# Antibody Fv designs against a Fusobacterium tetratricopeptide repeat family protein

Target, a tetratricopeptide repeat family protein from Fusobacterium: MILFKEKYRKKPLKYDISYATNIILLKGQKLKREGKYEEAQKIYDFILDYDGASGILYIAMAKNLACNMEYDNAIFLFQLANQACLDENRIQDENCLYHIQQLTNRESMGKENFLRYMKSIAGNPNYKFPY

Starting Fv, with heavy (HC) and light (LC) chains each numbered sequentially: VH: EVQLVESGGGLIQPGGSLRLSCAASGLPFRFFWMSWVRQAPGKGLEWVSVIKTRGITNYADSVKGRFTISRDNSKNTLYLQMNSLRAEDTAVYYCARSRRRFNSWGQGTLVTVSS VL: DIQMTQSPSSLSASVGDRVTITCQASQDIRKRLNWYQQKPGKAPKLLIYDASKLQTGVPSRFSGSGSGTDFTFTISSLQPEDIATYYCQQYLEVPWTFGQGTRLEIK

Computed backbone of the complex, before any changes:
Amino acid sequence: MILFKEKYRKKPLKYDISYATNIILLKGQKLKREGKYEEAQKIYDFILDYDGASGILYIAMAKNLACNMEYDNAIFLFQLANQACLDENRIQDENCLYHIQQLTNRESMGKENFLRYMKSIAGNPNYKFPY
Amino acid sequence: EVQLVESGGGLIQPGGSLRLSCAASGLPFRFFWMSWVRQAPGKGLEWVSVIKTRGITNYADSVKGRFTISRDNSKNTLYLQMNSLRAEDTAVYYCARSRRRFNSWGQGTLVTVSS
Amino acid sequence: DIQMTQSPSSLSASVGDRVTITCQASQDIRKRLNWYQQKPGKAPKLLIYDASKLQTGVPSRFSGSGSGTDFTFTISSLQPEDIATYYCQQYLEVPWTFGQGTRLEIK
């Protein structure tokens, strides 16, 4: 089976701003891992406002929103990410659809299972629900 | 289901002021660029202004200095303050979700500038 | 500013015809072009984005192509409900500009 993800995951973004955007995106993801969700979103807003929208950015934003308990907004952005990845010829449907399924079914999956999922998308084994 | 509902249009005399509102629902409003697009009777579409997620704004030259776009993310509402109105500002004003495309539009509100 | 010029300004065709509308940008806009349909008394509706991508829920008889400065919008088999004005729009840079519109009528 030939995996399309290897082909598309190694492709740089098409525009010059994409290289700087990737560096700035990593800073936003680091802030998310540190639980600094508002600061991470400021990074993502900067990218969005300078025409840097992409499937990868929408995924990063959606994960950040979910970590800050904005689950319905995260689902919306995962839906946008799914369409953007298709438009970019990237095979990430199962990742976005998986996240949409997990967030949609969060109340039925049980607290321990949902926390495990949330630690995974936070990239932080010490993640705790913000209460 | 994304909904955008404009209000505040009406008849105003030249030199007057008017404030348009656009109530948004069904989307995470604060993460989207929002625009006003207008259409004079019998004419084509003209982009008027955009406000970005960080509050950065742009305006068409025809309205720069007279119109101010703003947003209140806590109320999911977009605004257009229109000052020093002229007859050529007569149009239906649409709010639209705008980034790479206008994929959600309101039904518009009519502004008529006439003596 | 980027001027967008549509051709033709108006068009009359029969049900079942293939309809083609063109849009020319005054400078290279890559594929940053969208197509909208506007029926009388209604808000515009996005049909095609990024020159060739079909918006969700739009019938497959609508298509778009092109890159750079020359773009084409096609209805493969005209239907009575396609009576509308069609606009192209560039989003490469502000001010975002629309073509002047193409009014489509059914014979």

All structures and effects on binding described here are computational predictions, not measurements.

## HC W33N

With HC W33N, predicted binding is greatly reduced relative to the starting Fv, which serves as the first template. HC Trp33, in CDR-H1, both packs against target Asp49 and hydrogen-bonds to it, whereas the variant cannot be placed reliably on the target. Asparagine can also donate a hydrogen bond, but probably lacks the reach and broad surface of the indole.

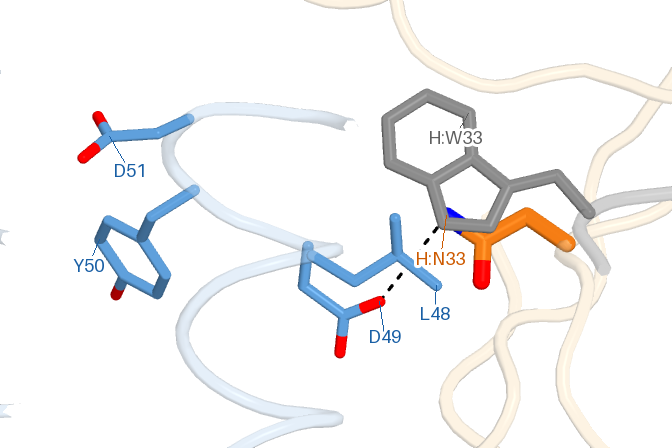
HC W33N near target Leu48, Asp49, Tyr50 and Asp51, with the old side chain gray, the new one orange and target residues blue. The close-ups each come from a single predicted structure, whose polar contacts are dashed; the text counts only contacts that most of the models share.

## HC T53H

Predicted binding is sharply reduced by HC T53H. In CDR-H2, HC Thr53 lies against target Asp45 and forms side-chain and backbone hydrogen bonds with Asp49. No dependable binding geometry emerges with histidine, whose ring may be too bulky for a position so close to the target helix.

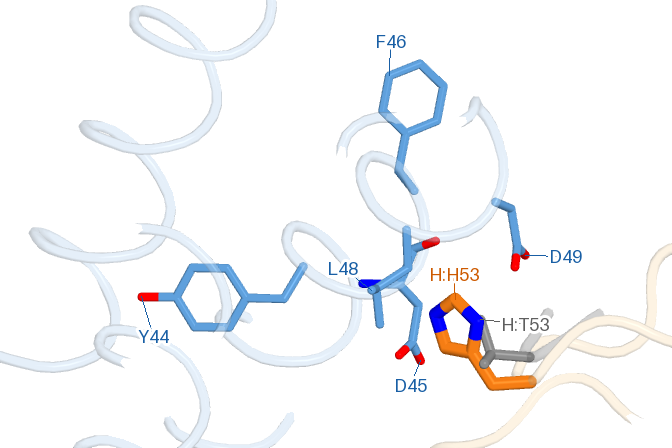
HC T53H, overlaid on the template's pose, beside target Asp45, Leu48 and Asp49.

## HC P28R

HC P28R leaves predicted binding much reduced. The template's HC Pro28, in CDR-H1, rests on target Asn73 and Phe76, while the variant's placement is uncertain. A long, charged side chain is plausibly a poor replacement for a compact nonpolar one at this partly aromatic patch.

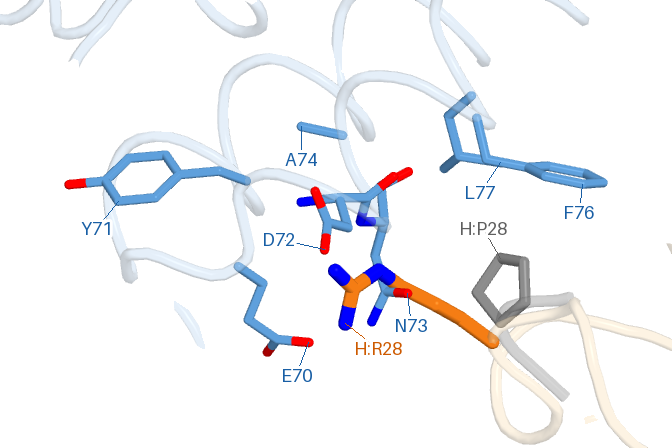
HC P28R, overlaid on the template's pose, near target Asn73, Phe76 and Leu77.

## HC T53H + HC R99Y

For HC T53H + HC R99Y, predicted binding is again greatly reduced, and the complex is poorly defined. HC Arg99, in CDR-H3, normally contacts target Leu48 and Ala53 and hydrogen-bonds to the Leu48 backbone. Because histidine at HC position 53 is already very unfavorable alone, this design says little about the tyrosine.

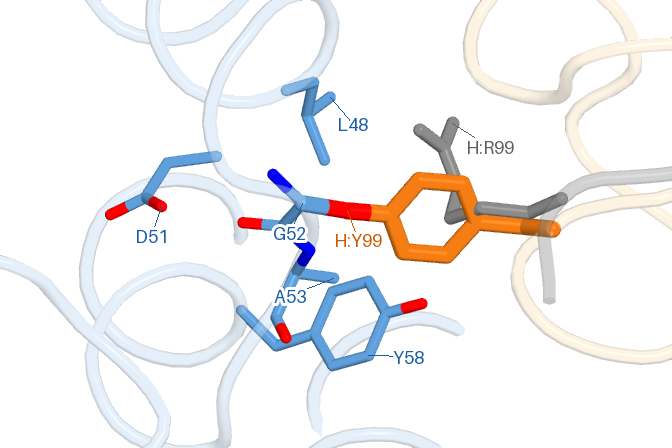
HC R99Y near target Leu48, Gly52, Ala53 and Tyr58.

## HC F31S + HC R54K

Combining HC F31S + HC R54K gives strongly reduced predicted binding. In the template, HC Phe31 of CDR-H1 sits against target Gln41, Met61 and Leu65. HC Arg54 of CDR-H2 runs along target Asp45, Phe46 and Asp49, with a backbone hydrogen bond to the last.

The variant has no reliable bound model. Serine gives up a large hydrophobic surface, and lysine keeps the charge but not the flat guanidinium group, so either could be responsible.

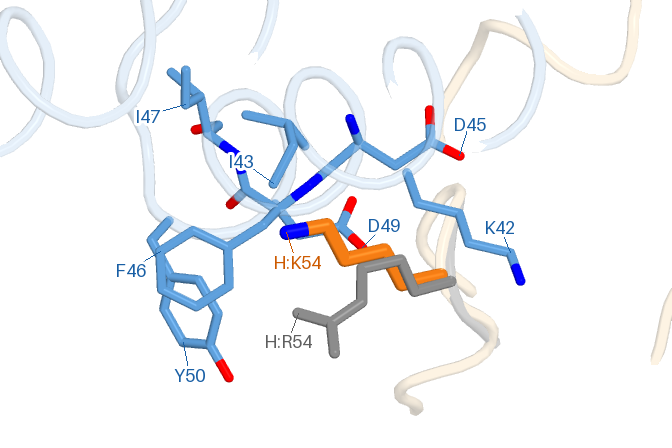
HC R54K, overlaid on the template's pose, beside target Asp45, Phe46 and Asp49.

## HC T53S + HC R99H

Predicted binding is reduced with HC T53S + HC R99H, though less severely than in the preceding designs. Serine retains the hydroxyl of HC Thr53 but lacks its methyl group, which may help it pack on target Asp45. Histidine is shorter than HC Arg99 and may not reach the target Leu48 backbone. The new contacts cannot be assigned with confidence, and the two effects cannot be separated.

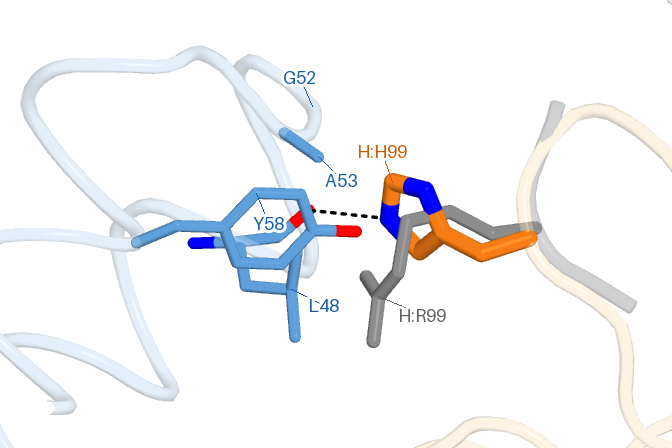
HC R99H near target Leu48, Gly52, Ala53 and Tyr58.

## HC R99Y + LC V94L

With HC R99Y + LC V94L, predicted binding is greatly improved, and both substitutions enter the template. HC Tyr99 keeps arginine's packing on target Leu48 and Ala53 but gives up the hydrogen bond to the Leu48 backbone. LC position 94, in CDR-L3, has no persistent target contact as either valine or leucine.

A rigid aromatic ring may suit these nonpolar residues better than a flexible cation does. That would fit with His53 being the liability in HC T53H + HC R99Y. An indirect contribution from LC Leu94 remains possible, since neither substitution is tested alone.

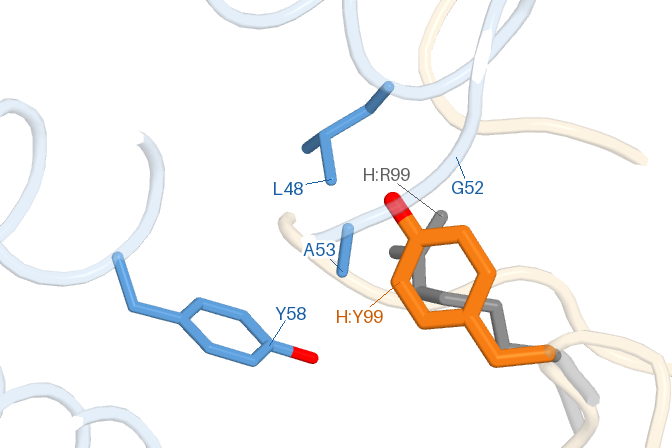
HC R99Y beside target Leu48, Gly52, Ala53 and Tyr58.

## HC G26W + HC T53N

Against the updated template, HC G26W + HC T53N shows greatly reduced predicted binding. HC Gly26 only grazes target Phe76, and HC Thr53 still hydrogen-bonds to target Asp49. The variant does not settle into a credible complex. Tryptophan could crowd or reshape CDR-H1, while asparagine lacks threonine's β-branch and may fit poorly against the helix.

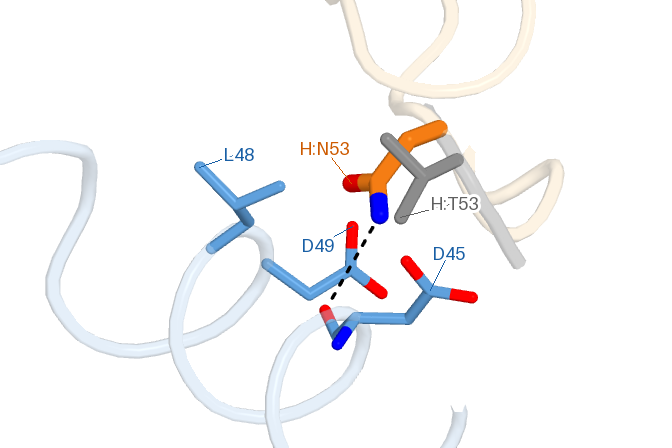
HC T53N near target Asp45, Leu48 and Asp49.

## HC L27P + HC R30L

Predicted binding is heavily reduced when CDR-H1 carries HC L27P + HC R30L. HC Leu27 ordinarily packs against target Phe76, and HC Arg30 forms a salt bridge with target Glu70. Leucine cannot maintain that charge pair, and a proline next to HC Pro28 may distort the loop. Both explanations are tentative, as the variant's position on the target is unresolved.

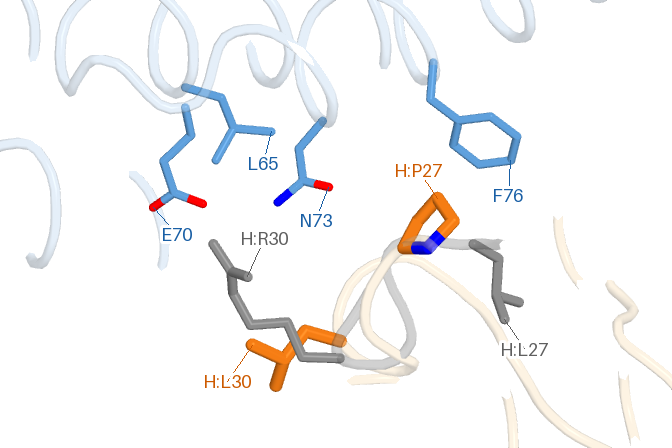
HC R30L and HC L27P near target Leu65, Glu70, Asn73 and Phe76.

## HC F31M + HC K52R

The pair HC F31M + HC K52R yields much reduced predicted binding. It alters the ring that contacts target Met61 and Leu65, along with HC Lys52 of CDR-H2, which lies against target Asp49. Although both changes are conservative, no trustworthy bound arrangement is found. Methionine may fill the hydrophobic patch less well, or arginine may crowd the residues gathered around Asp49.

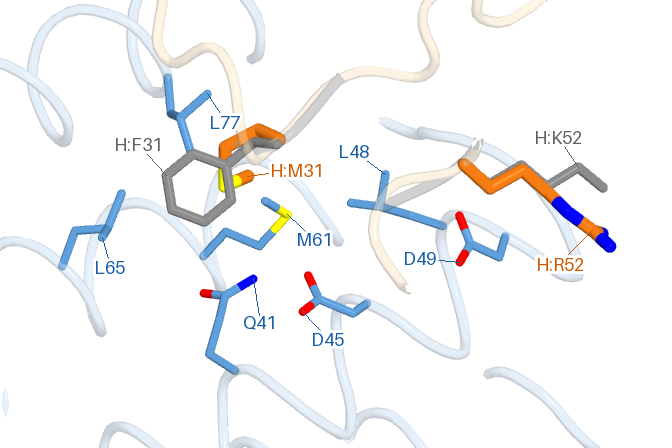
HC F31M and HC K52R, overlaid on the template's pose, near target Asp49, Met61, Leu65 and Leu77.

## HC P28I + HC T53V

HC P28I + HC T53V results in improved predicted binding and becomes the template. HC Ile28 preserves proline's contacts with target Asn73 and Phe76 and extends to Leu77. HC Val53 loses the side-chain hydrogen bond to target Asp49, keeps the backbone one, and packs on Asp45 and Leu48. Elsewhere, HC Phe31 gains contact with target Leu77, while packing weakens between HC Leu27 and target Phe76 and between LC Tyr49 and target Asp87.

Added nonpolar contact may underlie the gain, although neither substitution can be credited individually. Valine shares threonine's compact, β-branched shape, which histidine, serine and asparagine lack, so shape appears to matter more at HC position 53 than the hydroxyl does.

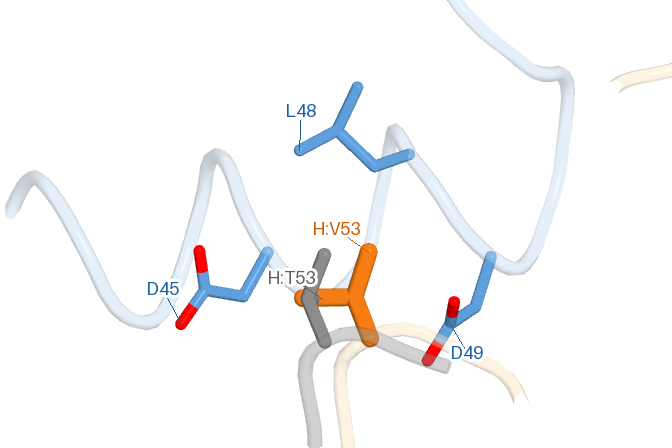
HC T53V beside target Asp45, Leu48 and Asp49.

## HC L27N + HC R30L

For HC L27N + HC R30L, predicted binding is greatly reduced, with no well-defined complex. HC Leu27 is by now only marginally in contact with target Phe76, but HC Arg30 still pairs with target Glu70. Both designs containing HC R30L fare badly, which suggests that the charge matters. Each also replaces HC Leu27, however, and that residue may support the loop.

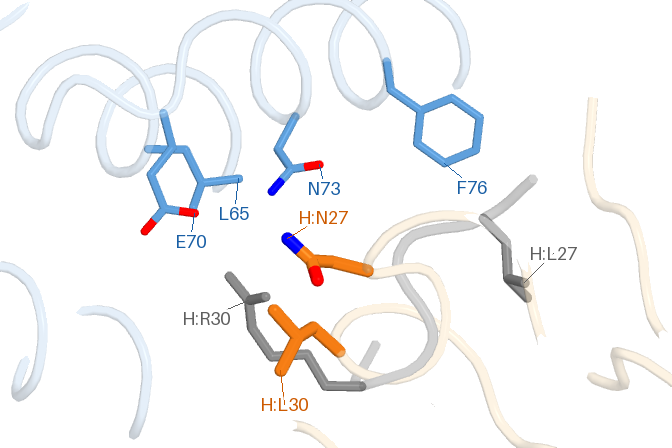
HC R30L and HC L27N near target Leu65, Glu70, Asn73 and Phe76.

## HC F29I

Predicted binding is improved by HC F29I, which is carried forward. Neither phenylalanine nor isoleucine contacts the target consistently, but the neighboring residues shift. HC Arg30 switches its salt bridge from target Glu70 to Asp45, HC Phe31 gains target Phe76 and loses Gln41, and HC Ile28 loses target Leu77. The effect is therefore probably indirect, with the smaller side chain letting CDR-H1 sit differently on the target.

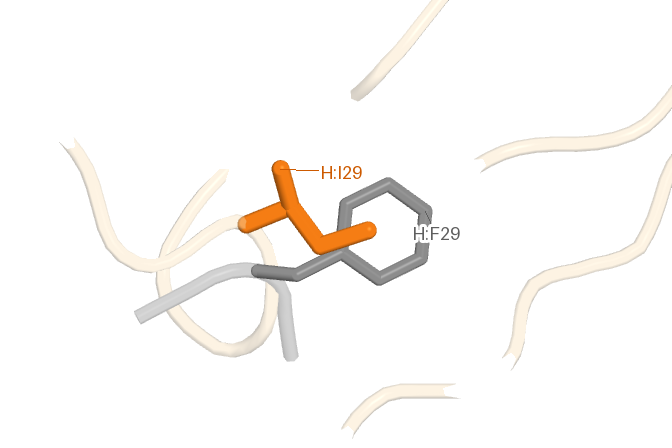
HC F29I, with no target residue close enough to be drawn.

## HC F31L + LC L92E

With HC F31L + LC L92E, predicted binding is sharply reduced, so the template stands. HC Phe31 spans target Met61, Leu65, Asn73, Phe76 and Leu77, of which leucine retains only Met61 and Leu77. HC Phe32 also loses target Phe76, while HC Val53 gains packing on target Asp49. LC position 92, in CDR-L3, makes no lasting target contact before or after.

The diminished hydrophobic packing is the likelier cause, consistent with the serine and methionine designs at HC position 31. An effect of the added negative charge cannot be excluded.

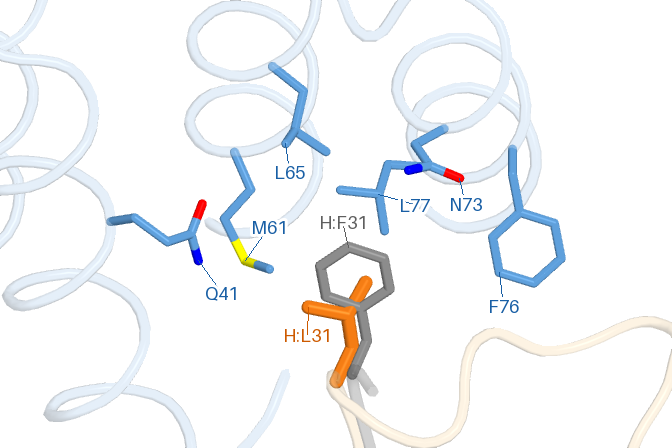
HC F31L beside target Met61, Leu65, Asn73, Phe76 and Leu77.

## Final design and target preferences

The best design carries HC P28I + HC F29I + HC T53V + HC R99Y + LC V94L. Its predicted binding is greatly improved over the starting Fv, and its interface is modelled with confidence.

Final sequence: VH: EVQLVESGGGLIQPGGSLRLSCAASGLIIRFFWMSWVRQAPGKGLEWVSVIKVRGITNYADSVKGRFTISRDNSKNTLYLQMNSLRAEDTAVYYCARSYRRFNSWGQGTLVTVSS VL: DIQMTQSPSSLSASVGDRVTITCQASQDIRKRLNWYQQKPGKAPKLLIYDASKLQTGVPSRFSGSGSGTDFTFTISSLQPEDIATYYCQQYLELPWTFGQGTRLEIK

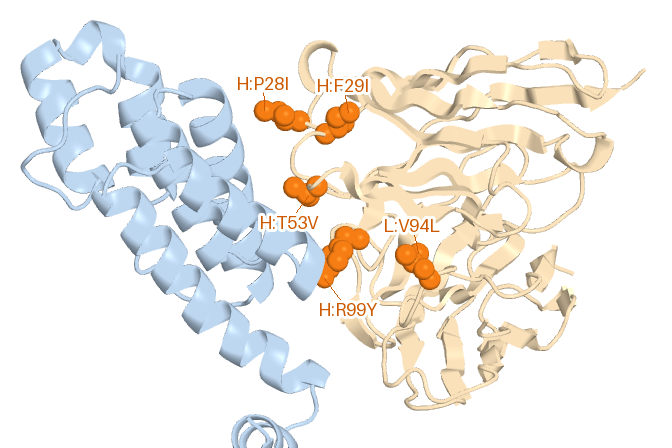
The whole final complex, with the target pale blue, the binder pale orange and side chains that differ from the start shown as orange spheres.

The predictions favor an HC-dominated interface with two main regions. At the largely hydrophobic patch formed by target Met61, Leu65, Asn73, Phe76, Leu77 and Leu80, they favor the aromatic rings of HC Phe31 and Phe32 and a nonpolar residue such as isoleucine at HC position 28. Isoleucine at HC position 29 seems to help without touching the target.

Along the acidic helix, HC Trp33 hydrogen-bonds to target Asp49, and HC Arg30 and Arg54 form salt bridges with target Asp45 and Asp49, respectively. A small β-branched residue suits HC position 53, where valine packs on target Asp45 and Leu48. Just beyond, HC Tyr99 and Arg100 hydrogen-bond in the final model to the backbones of target Gly52 and Asp51, respectively.

The clearest predicted liabilities, each tested alone, are asparagine at HC position 33, histidine at HC position 53 and arginine at HC position 28. Paired substitutions also argue, less directly, against removing the ring of HC Phe31 or replacing HC Arg30 or Arg54.